This site on an archaeal NrdH-redoxin poses a problem of mixed chemistry. Greasy side chains lie among charged groups and exposed backbone, so a binder has to cover the former without leaving the latter short of hydrogen-bond partners.

Target sequence: MKILLYASPSDPWSDKAAKWLKKNKVEFEYLDVMDNHKLWIEVISKSNQLSTPVFDIDGKILVGFDEAQLSAVLT

Starting antibody Fv: VH: QVQLLQSGAELVRPGASVTLSCKASGYDIAKHFMHWVKQTPVRGLDWIGAFYLEEDFTASNQKVKGRAILTADKSSSTAYMELRSLTSEDSAVYYCTRGFFDFDSAVWGTGTTVTVSS VL: DVLMTQTPLSLPVSLGGQASISCRSSQSLLFTPDSSLLEWYLQKPGQSPKLLIYKASNRASGVPDRFSGSGSGTDFTLKISRVETEDLGVYYCFQLNILPFTFGGGTKLEIK

Predicted structure:
Amino acid sequence: MKILLYASPSDPWSDKAAKWLKKNKVEFEYLDVMDNHKLWIEVISKSNQLSTPVFDIDGKILVGFDEAQLSAVLT
Amino acid sequence: QVQLLQSGAELVRPGASVTLSCKASGYDIAKHFMHWVKQTPVRGLDWIGAFYLEEDFTASNQKVKGRAILTADKSSSTAYMELRSLTSEDSAVYYCTRGFFDFDSAVWGTGTTVTVSS
Amino acid sequence: DVLMTQTPLSLPVSLGGQASISCRSSQSLLFTPDSSLLEWYLQKPGQSPKLLIYKASNRASGVPDRFSGSGSGTDFTLKISRVETEDLGVYYCFQLNILPFTFGGGTKLEIK
């Protein structure tokens, strides 16, 4: 399972998302979108918007941090 | 020293196509977004679309999807917008800009007036 | 599409007075808690648009400190203190968070 987290370092929701994944022992790649045009293109292409966090879980895109939604996809 | 030089005014007939050019100098056109913006007196400013050459990324407004083709040529440092199937509603001033995602480094072209008349 | 509502459409002010322009988006423009992807532009007669404010509150280089932007999420304000004749033109807000990117309808600043 490949999990990408598009995040902003100062965003509390991105921080909560990263901490939740670590607490649940989920491996993921943290992608800092600040000042990185390539990652902006990835986020826009996948989610049609730039607000973080955005999850890509084996191609399934989740916008925002929602624990119930994340748990459902990861089980 | 960053500049965007736009092509001259165009007078075209309904149903025709036009290609507008935007020559960039002072930076690498492939590593920045280029946007196109339409301006009319009635509607003001409308975002048409954007591309990012290095990543082969394009996005466009649904209002012009299929009629507006955004391209660029790195060797000539020139961005292009082809607008097809013109109507009188396409009569406008069109701007290219490296603005938006470059924030404080924003640069705008001087605009190209397109007049569609029979 | 995100609707950007600017008020007022026309704003007459006295020289040296204050101006306040409102921009409201139909959806949140937050990029981070500290920034919203909202820009303010001024287009003077016969000129291309010029960036005044980026990320809702940051003044672009060369913009006088009498221009200030504020707001977050959906409600934004551009304030101009000590209005000068060079401030004449049309002001636009622009959101660049959600595709398609959209402008407000504009506010024409008129010097009385």
């Amino acid at each position: 399972m490949k999990i990408l987290l598009y995040a902003s370092p100062s965003d509390p929701w991105s921080d909560k998302a990263a901490k939740w994944l670590k607490k649940n022992k989920v491996e993921f790649e943290y992608l800092d979108v600040m000042d990185n045009h390539k990652l902006w293109i990835e986020v826009i292409s996948k989610s049609n918007q730039l607000s973080t966090p955005v999850f890509d879980i084996d191609g399934k895109i989740l916008v925002g941090f929602d624990e119930a939604q994340l748990s459902a996809v990861l089980t | 020293q960053v500049q965007l030089l736009q092509s001259g005014a165009e007078l075209v007939r309904p149903g025709a196509s036009v290609t507008l050019s935007c020559k960039a100098s002072g930076y690498d056109i492939a590593k920045h977004f280029m946007h196109w913006v339409k301006q009319t007196p009635v509607r003001g400013l409308d975002w048409i679309g954007a591309f990012y050459l290095e990543e082969d990324f394009t996005a466009s407004n649904q209002k012009v999807k299929g009629r507006a083709i955004l391209t660029a040529d790195k060797s000539s440092s020139t961005a292009y917008m082809e607008l097809r199937s013109l109507t009188s509603e396409d009569s406008a001033v069109y701007y290219c800009t490296r603005g938006f995602f470059d924030f404080d480094s924003a640069v705008w072209g001087t605009g190209t007036t397109v007049t569609v008349s029979s | 599409d995100v609707l950007m509502t600017q008020t007022p459409l026309s704003l007459p002010v006295s020289l040296g007075g204050q101006a306040s322009i409102s921009c409201r988006s139909s959806q949140s423009l937050l990029f981070t808690p500290d920034s919203s992807l909202l820009e303010w532009y001024l287009q003077k007669p016969g000129q291309s648009p010029k960036l005044l404010i980026y990320k809702a509150s940051n003044r672009a280089s060369g913009v006088p400190d009498r221009f200030s932007g504020s707001g977050s999420g959906t409600d934004f304000t551009l304030k101009i203190s000590r209005v000068e004749t060079e401030d004449l033109g049309v002001y636009y807000c622009f959101q660049l968070n959600i595709l398609p990117f959209t402008f407000g309808g504009g506010t024409k600043l008129e010097i009385k």

Binder residues are marked HC (heavy chain) or LC (light chain), and unmarked residues are the target's. Numbering runs sequentially along each chain. Each round mutates the parent sequence, meaning the best design so far. All structures and binding effects are computed estimates that only experiments could confirm.

## Round 1: HC 55

Q: HC Glu55, in CDR-H2, lies against Lys38 and Ile41 on a target helix. What is tyrosine in its place likely to do to binding?

A: Likely enhance it, and the mutation joins the parent sequence. Tyrosine touches the same residues. Its ring probably covers Ile41 and the hydrocarbon stem of Lys38 better, outweighing any lost charge attraction.

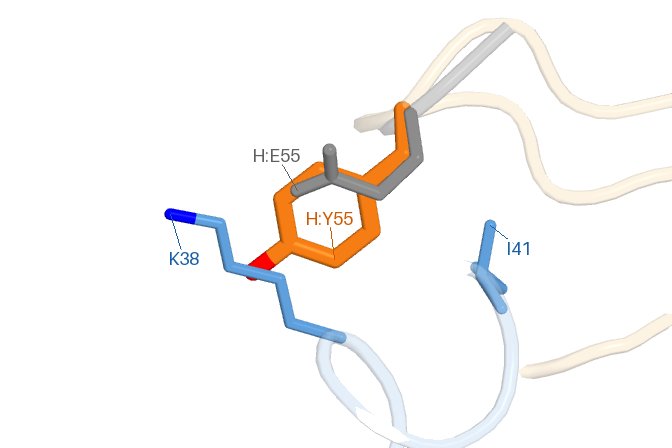
Tyrosine in place of HC Glu55 beside Lys38 and Ile41, with the old side chain gray, the new one orange and target residues blue. In every panel, a dashed line is a polar contact in that particular model; the text follows the consensus of the predictions, so the two can differ.

## Round 2: LC 101

Q: LC Phe101, in CDR-L3, rests on Ile44. Is a variant with isoleucine there a stronger binder than the parent sequence?

A: No, it is predicted to be far weaker. Isoleucine makes no lasting target contact, and LC Asn97 loses a hydrogen bond to the Leu50 backbone. The shorter side chain apparently cannot reach Ile44.

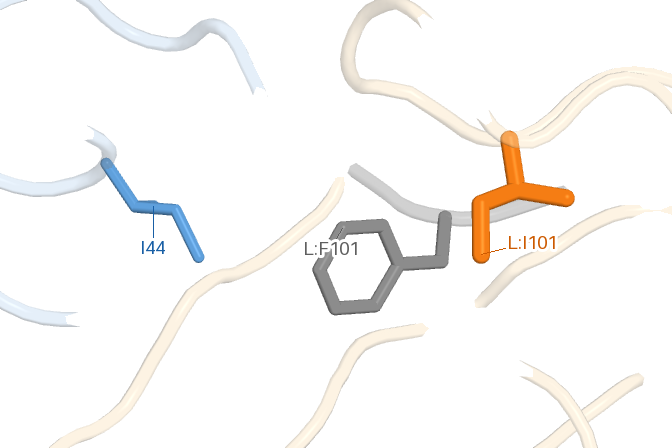
Isoleucine in place of LC Phe101, with Ile44.

## Round 3: HC 31 and 52

Q: HC Lys31 grazes His37, while HC Tyr52 hydrogen-bonds to His37 and lies against it and Ile41. With glutamine in place of HC Lys31 and threonine in place of HC Tyr52, does the binder attach better?

A: No, far less well in the prediction, which finds no reliable placement for it. Losing the tyrosine's richer contacts is the likelier cause, though this round cannot separate the mutations.

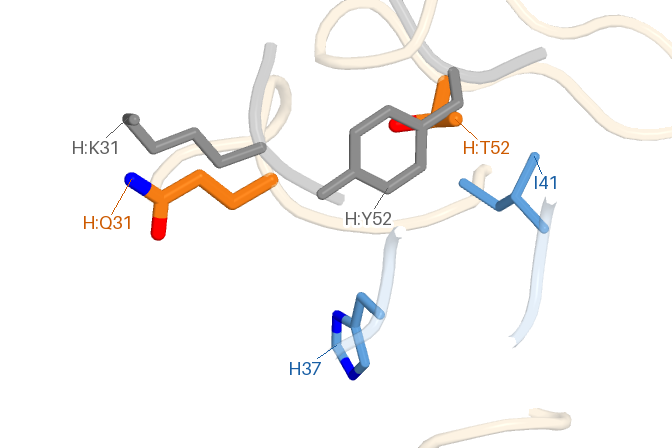
Threonine in place of HC Tyr52 and glutamine in place of HC Lys31, with His37 and Ile41.

## Round 4: HC 57 and LC 37

Q: HC Phe57 covers Ile41 and Ile44, and LC Leu37 touches Leu50. What are aspartate in place of HC Phe57 and tyrosine in place of LC Leu37 likely to do to binding?

A: Likely diminish it greatly. The modelled binding position becomes uncertain. A carboxylate would suit those isoleucines poorly, but the tyrosine may contribute too.

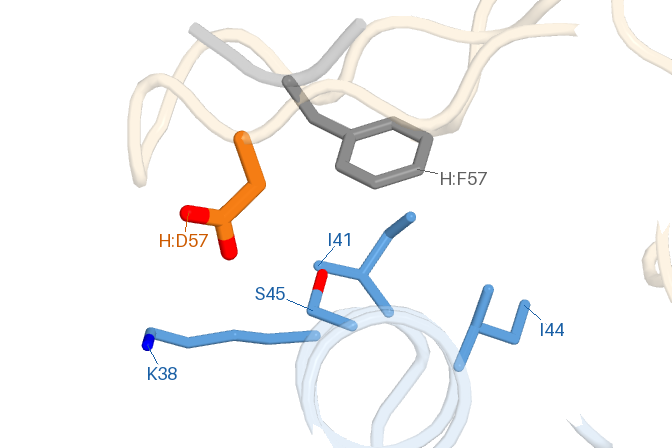
Aspartate in place of HC Phe57, with Lys38, Ile41, Ile44 and Ser45.

## Round 5: HC 101 and LC 37

Q: HC Phe101, in CDR-H3, contacts Trp40 and Leu50, and LC Leu37 also meets Leu50. Does leucine in place of HC Phe101, with phenylalanine in place of LC Leu37, make a stronger binder?

A: Yes, a stronger one is predicted, and both mutations are kept. Each new side chain touches Trp40 and Leu50, although LC Phe31 lets go of Leu50 and LC Pro33 of Asp11. Moving the ring between chains may fit this hydrophobic patch better, but the credit belongs to the pair.

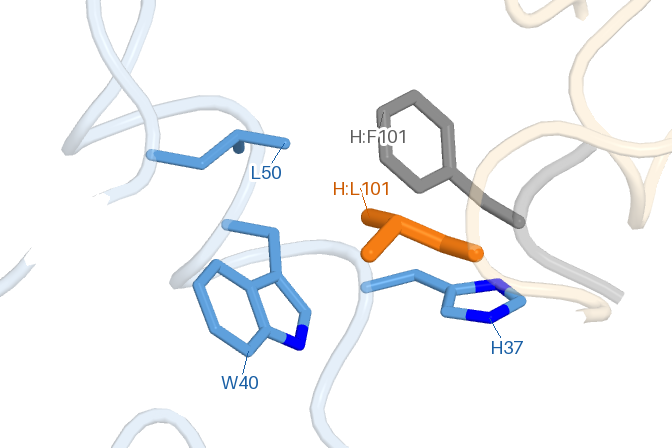
Leucine in place of HC Phe101, with His37, Trp40 and Leu50.

## Round 6: LC 30 and 97

Q: The LC Leu30 backbone hydrogen-bonds to Ser51, and LC Asn97 bonds to the Leu50 and Ser51 backbone and the Ser51 side chain. Does the binder attach better with valine in place of LC Leu30 and proline in place of LC Asn97?

A: No, it is expected to attach far less well. Valine has no stable contact, and proline keeps only the backbone-to-backbone bond with Leu50. Stripping this target loop of polar partners probably explains the drop.

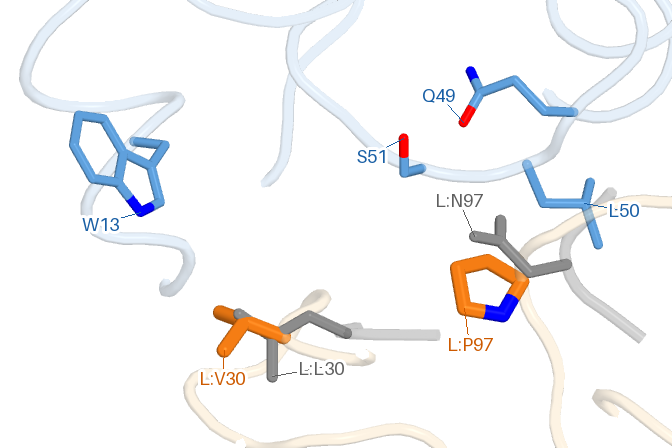
Proline in place of LC Asn97 and valine in place of LC Leu30, with Trp13, Gln49, Leu50 and Ser51.

## Round 7: HC 102 and LC 99

Q: HC Asp102 brushes His37, while LC Leu99 touches Ile44 and bonds to Asn48 through its backbone. What should threonine in place of HC Asp102 and tyrosine in place of LC Leu99 do to binding?

A: Probably diminish it sharply. No trustworthy arrangement of the complex emerges. Tyrosine may be too bulky beside Ile44, or the lost aspartate may help shape CDR-H3.

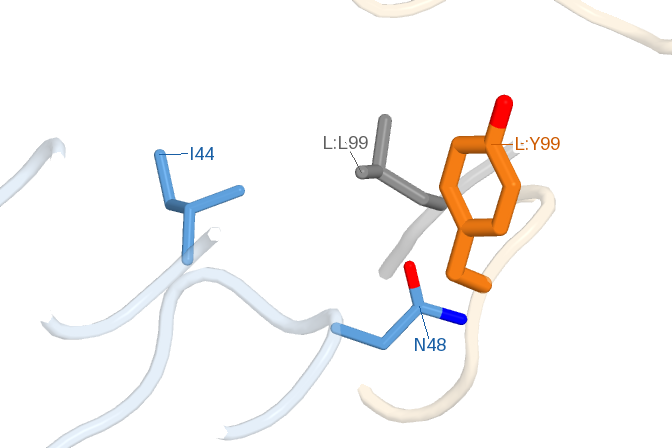
Tyrosine in place of LC Leu99, with Ile44 and Asn48.

## Round 8: HC 52 and LC 99

Q: HC Tyr52 engages His37 and Ile41, and LC Leu99 engages Ile44 and Asn48. Is the binder stronger with threonine in place of HC Tyr52 and glutamine in place of LC Leu99?

A: No, it is computed to be much weaker. Glutamine preserves the leucine's contacts, but threonine only skims Ile41, and HC Phe57 slips off Ile44. That points toward the threonine without clearing the glutamine.

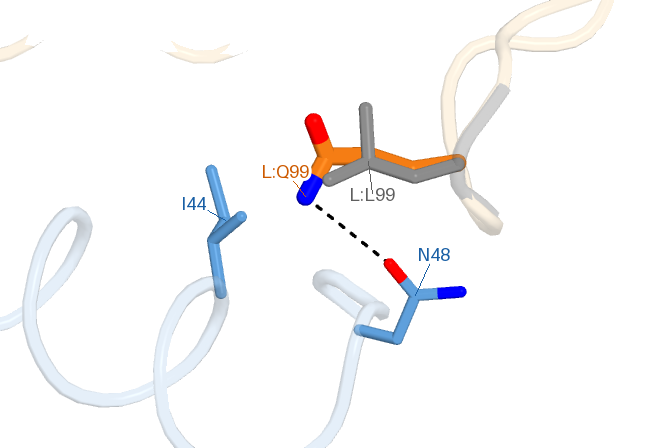
Glutamine in place of LC Leu99, with Ile44 and Asn48.

## Round 9: HC 57 and LC 98

Q: HC Phe57 spans Ile41 and Ile44, while LC Ile98 has only glancing contact with Asn48 and Gln49. Could you say whether glutamine in place of HC Phe57 and valine in place of LC Ile98 improve attachment?

A: No, predicted attachment is far poorer, and the binder cannot be positioned with confidence. Again a polar group replaces the ring that covers these isoleucines, a plausible cause, although valine's share is unknown.

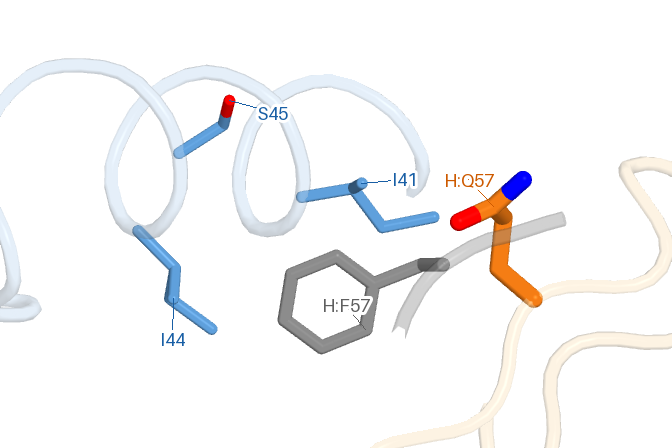
Glutamine in place of HC Phe57, with Ile41, Ile44 and Ser45.

## Round 10: HC 52

Q: HC Tyr52 hydrogen-bonds to His37 and sits against it and Ile41. What is threonine in its place, on its own, likely to do to binding?

A: Likely reduce it greatly. Threonine loses His37 and hardly meets Ile41. It has a hydroxyl, but apparently lacks the ring's reach and surface. This mutation alone could account for rounds 3 and 8.

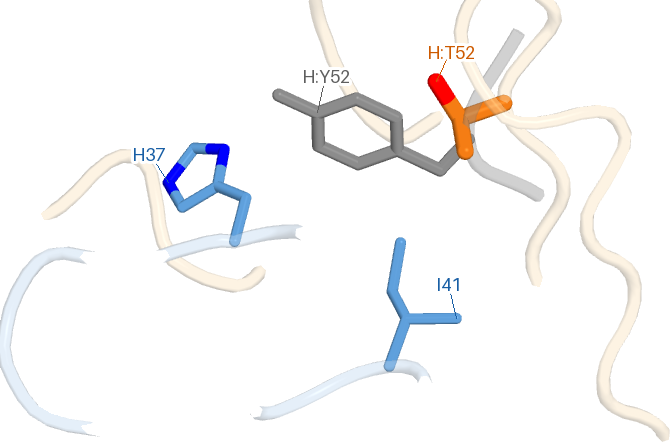
Threonine in place of HC Tyr52, with His37 and Ile41.

## Round 11: HC 103 and LC 31

Q: HC Phe103 has no consistent target contact in the parent sequence, and LC Phe31 touches Met34 and Trp40. Do tryptophan in place of HC Phe103 and methionine in place of LC Phe31 give a stronger binder?

A: Yes, stronger by prediction, and both are carried forward. Tryptophan lies against Trp40 and hydrogen-bonds to Asp35, presumably through the ring NH that phenylalanine lacks. Methionine keeps only Met34 and may leave room for the larger ring, though neither mutation is tested alone.

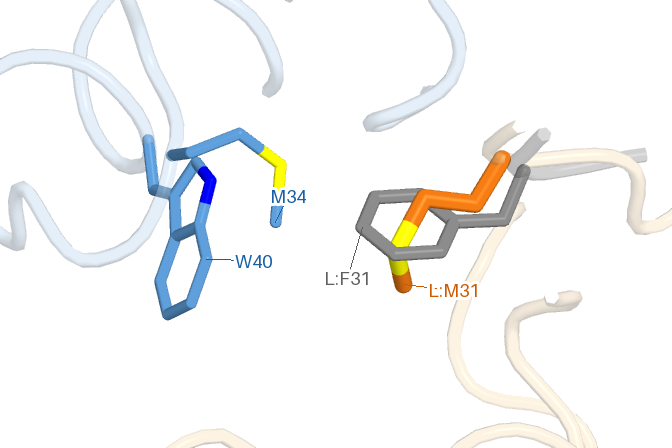
Methionine in place of LC Phe31, with Met34 and Trp40.

## Round 12: HC 101 and LC 101

Q: HC Leu101 meets Trp40 and Leu50, and LC Phe101 meets Ile44. Does the binder attach better with valine in place of HC Leu101 and aspartate in place of LC Phe101?

A: No, modelled attachment is much worse, with no dependable binding geometry. Valine shortens one hydrophobic contact and aspartate brings charge to another, so either could be responsible.

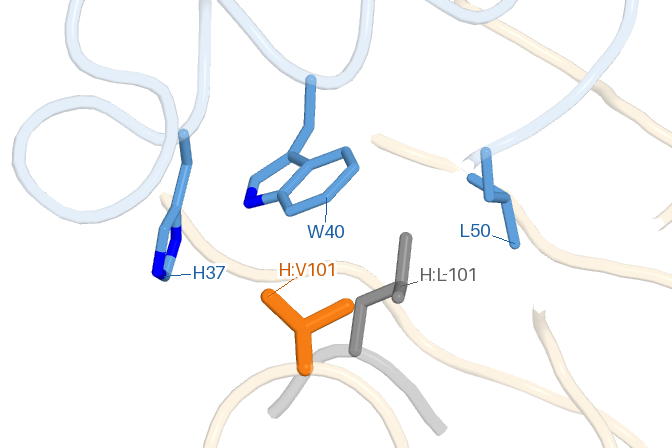
Valine in place of HC Leu101, with His37, Trp40 and Leu50.

## Round 13: LC 97

Q: LC Asn97 hydrogen-bonds to Leu50 and Ser51. What is phenylalanine in its place likely to do to binding?

A: Likely weaken it severely. The ring lies against both residues, but only the backbone-to-backbone bond with Leu50 survives. LC Leu30 also loses its bond to Ser51, HC Leu101 leaves Leu50, and HC Trp103 leaves Trp40. Added bulk seems a poor substitute for a small amide's hydrogen bonds.

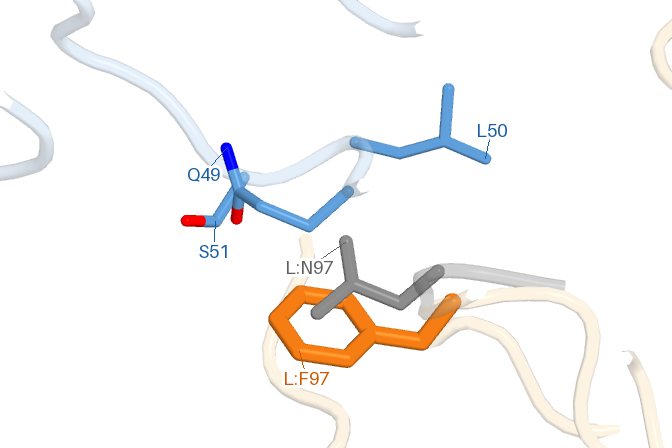
Phenylalanine in place of LC Asn97, with Gln49, Leu50 and Ser51.

## Round 14: LC 37 and 96

Q: LC Phe37 now rests on Leu50 and Ser51, and LC Leu96 just brushes Leu50. Is the variant with isoleucine in place of LC Phe37 and methionine in place of LC Leu96 a stronger binder?

A: No, it is predicted to be far weaker. Isoleucine keeps only Leu50, and methionine remains marginal. Contacts with Leu50 from HC Leu101, Met34 from LC Met31 and Ser10 from LC Thr32 disappear. The ring may brace its neighbours, though methionine could also disturb them.

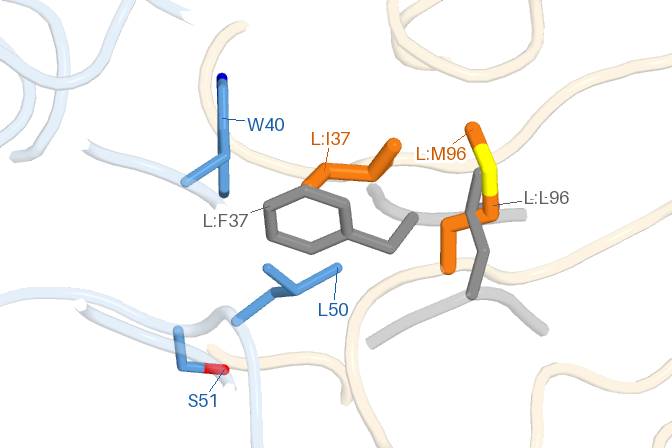
Isoleucine in place of LC Phe37 and methionine in place of LC Leu96, with Trp40, Leu50 and Ser51.

## Round 15: LC 32 and 97

Q: LC Thr32 touches Ser10, and LC Asn97 bonds to Leu50 and Ser51. After serine in place of LC Thr32 and lysine in place of LC Asn97, does the binder attach better?

A: No, it is expected to attach less well. Serine scarcely reaches Ser10, lysine retains only the backbone bond with Leu50, and HC Trp103 loses Asp35 and Trp40. Polarity alone seems unable to reproduce asparagine's geometry, although serine may share the blame.

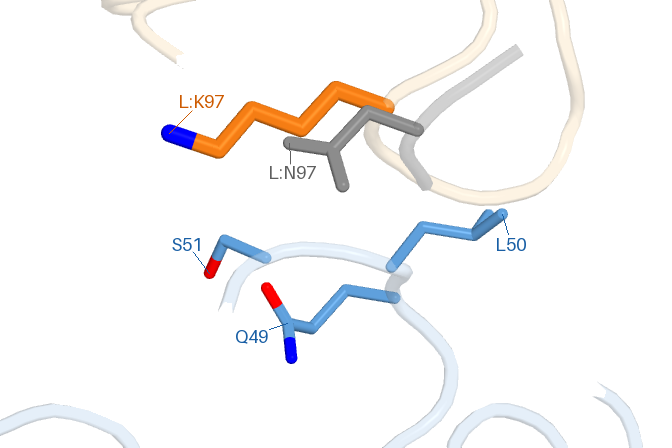
Lysine in place of LC Asn97, with Gln49, Leu50 and Ser51.

## Round 16: HC 57 and LC 55

Q: HC Phe57 covers Ile41 and Ile44, and LC Lys55 grazes Asp35. What are isoleucine in place of HC Phe57 and threonine in place of LC Lys55 likely to do to binding?

A: Likely diminish it greatly. Isoleucine reaches only Ile41, threonine makes no lasting contact, and HC Trp103 loses its bond to Asp35. Both the smaller hydrophobic side chain and the missing positive charge near Asp35 may matter.

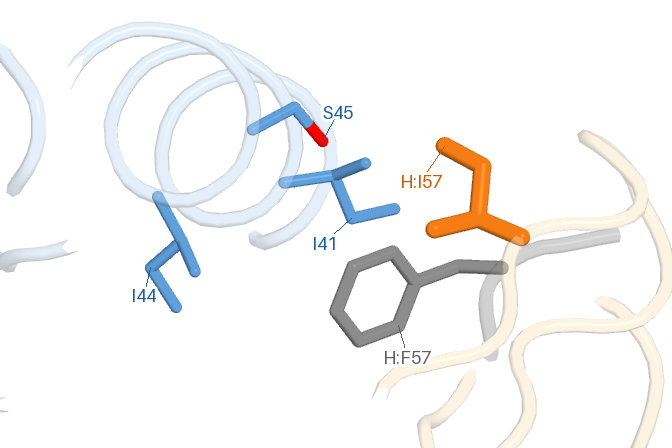
Isoleucine in place of HC Phe57, with Ile41, Ile44 and Ser45.

## Round 17: HC 101

Q: HC Leu101 contacts Trp40 and Leu50. Does arginine in its place make a stronger binder than the parent sequence?

A: No, a weaker one is predicted. Arginine still lies against Trp40 but loses Leu50. Its charged tip probably suits this greasy patch less well than leucine does.

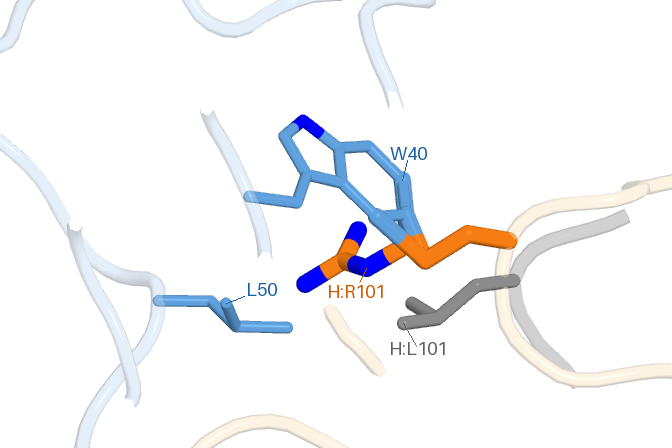
Arginine in place of HC Leu101, with Trp40 and Leu50.

## Round 18: HC 52 and 57

Q: HC Tyr52 and HC Phe57 share Ile41, and reach His37 and Ile44 respectively. Does the binder attach better with isoleucine in place of HC Tyr52 and valine in place of HC Phe57?

A: No, computed attachment is far poorer. Both retain only Ile41, and a new backbone bond from HC Leu101 to His37 does not make up the difference. Short, branched side chains seem unable to span this helix face.

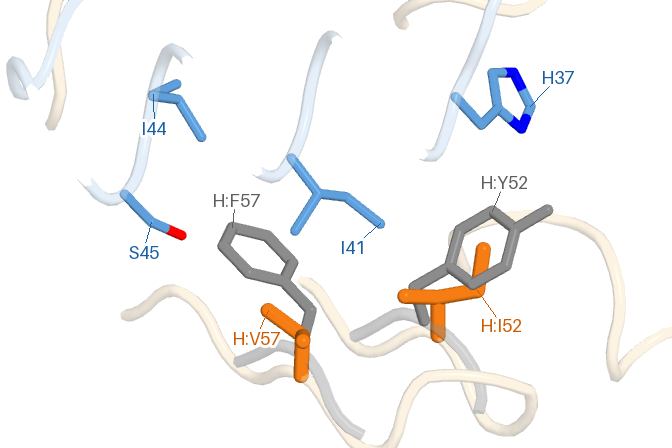
Valine in place of HC Phe57 and isoleucine in place of HC Tyr52, with His37, Ile41, Ile44 and Ser45.

## What the target wants

The best design comes from round 11 and carries HC Tyr55, HC Leu101, HC Trp103, LC Met31 and LC Phe37. It is predicted to bind far better than the start, with a confidently modelled interface.

Final sequence: VH: QVQLLQSGAELVRPGASVTLSCKASGYDIAKHFMHWVKQTPVRGLDWIGAFYLEYDFTASNQKVKGRAILTADKSSSTAYMELRSLTSEDSAVYYCTRGFLDWDSAVWGTGTTVTVSS VL: DVLMTQTPLSLPVSLGGQASISCRSSQSLLMTPDSSFLEWYLQKPGQSPKLLIYKASNRASGVPDRFSGSGSGTDFTLKISRVETEDLGVYYCFQLNILPFTFGGGTKLEIK

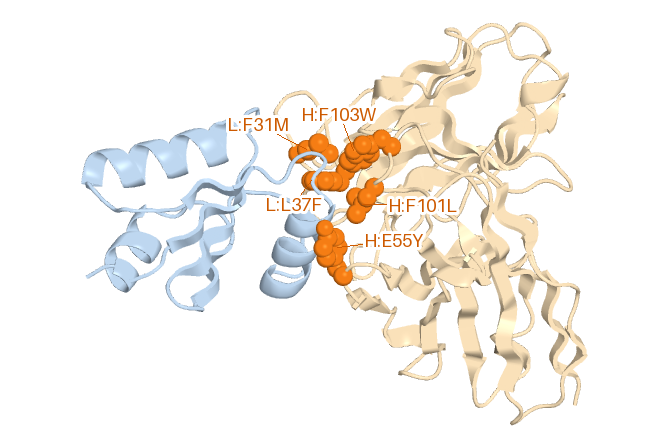
The final complex, with the target pale blue, the binder pale orange and side chains that differ from the start as orange spheres.

Along the helix from His37 to Ile44, the predictions favor aromatic rings: HC Tyr52 with its hydrogen bond to His37, HC Tyr55, HC Phe57 and LC Phe101, alongside the unvaried HC Phe33. Around Trp40 and Leu50, they favor HC Leu101 paired with LC Phe37. They also favor HC Trp103, which reaches Asp35, paired with LC Met31 on Met34.

The loop from Asn48 to Ser51 appears to want precisely placed hydrogen bonds, from LC Asn97 and the backbones of LC Leu30 and LC Leu99. The predictions argue against shrinking the helix-facing rings, putting charge on the hydrophobic patches or replacing LC Asn97. The single-mutation evidence is clearest for HC 52, 55 and 101 and LC 97 and 101, while the other preferences rest on pairs.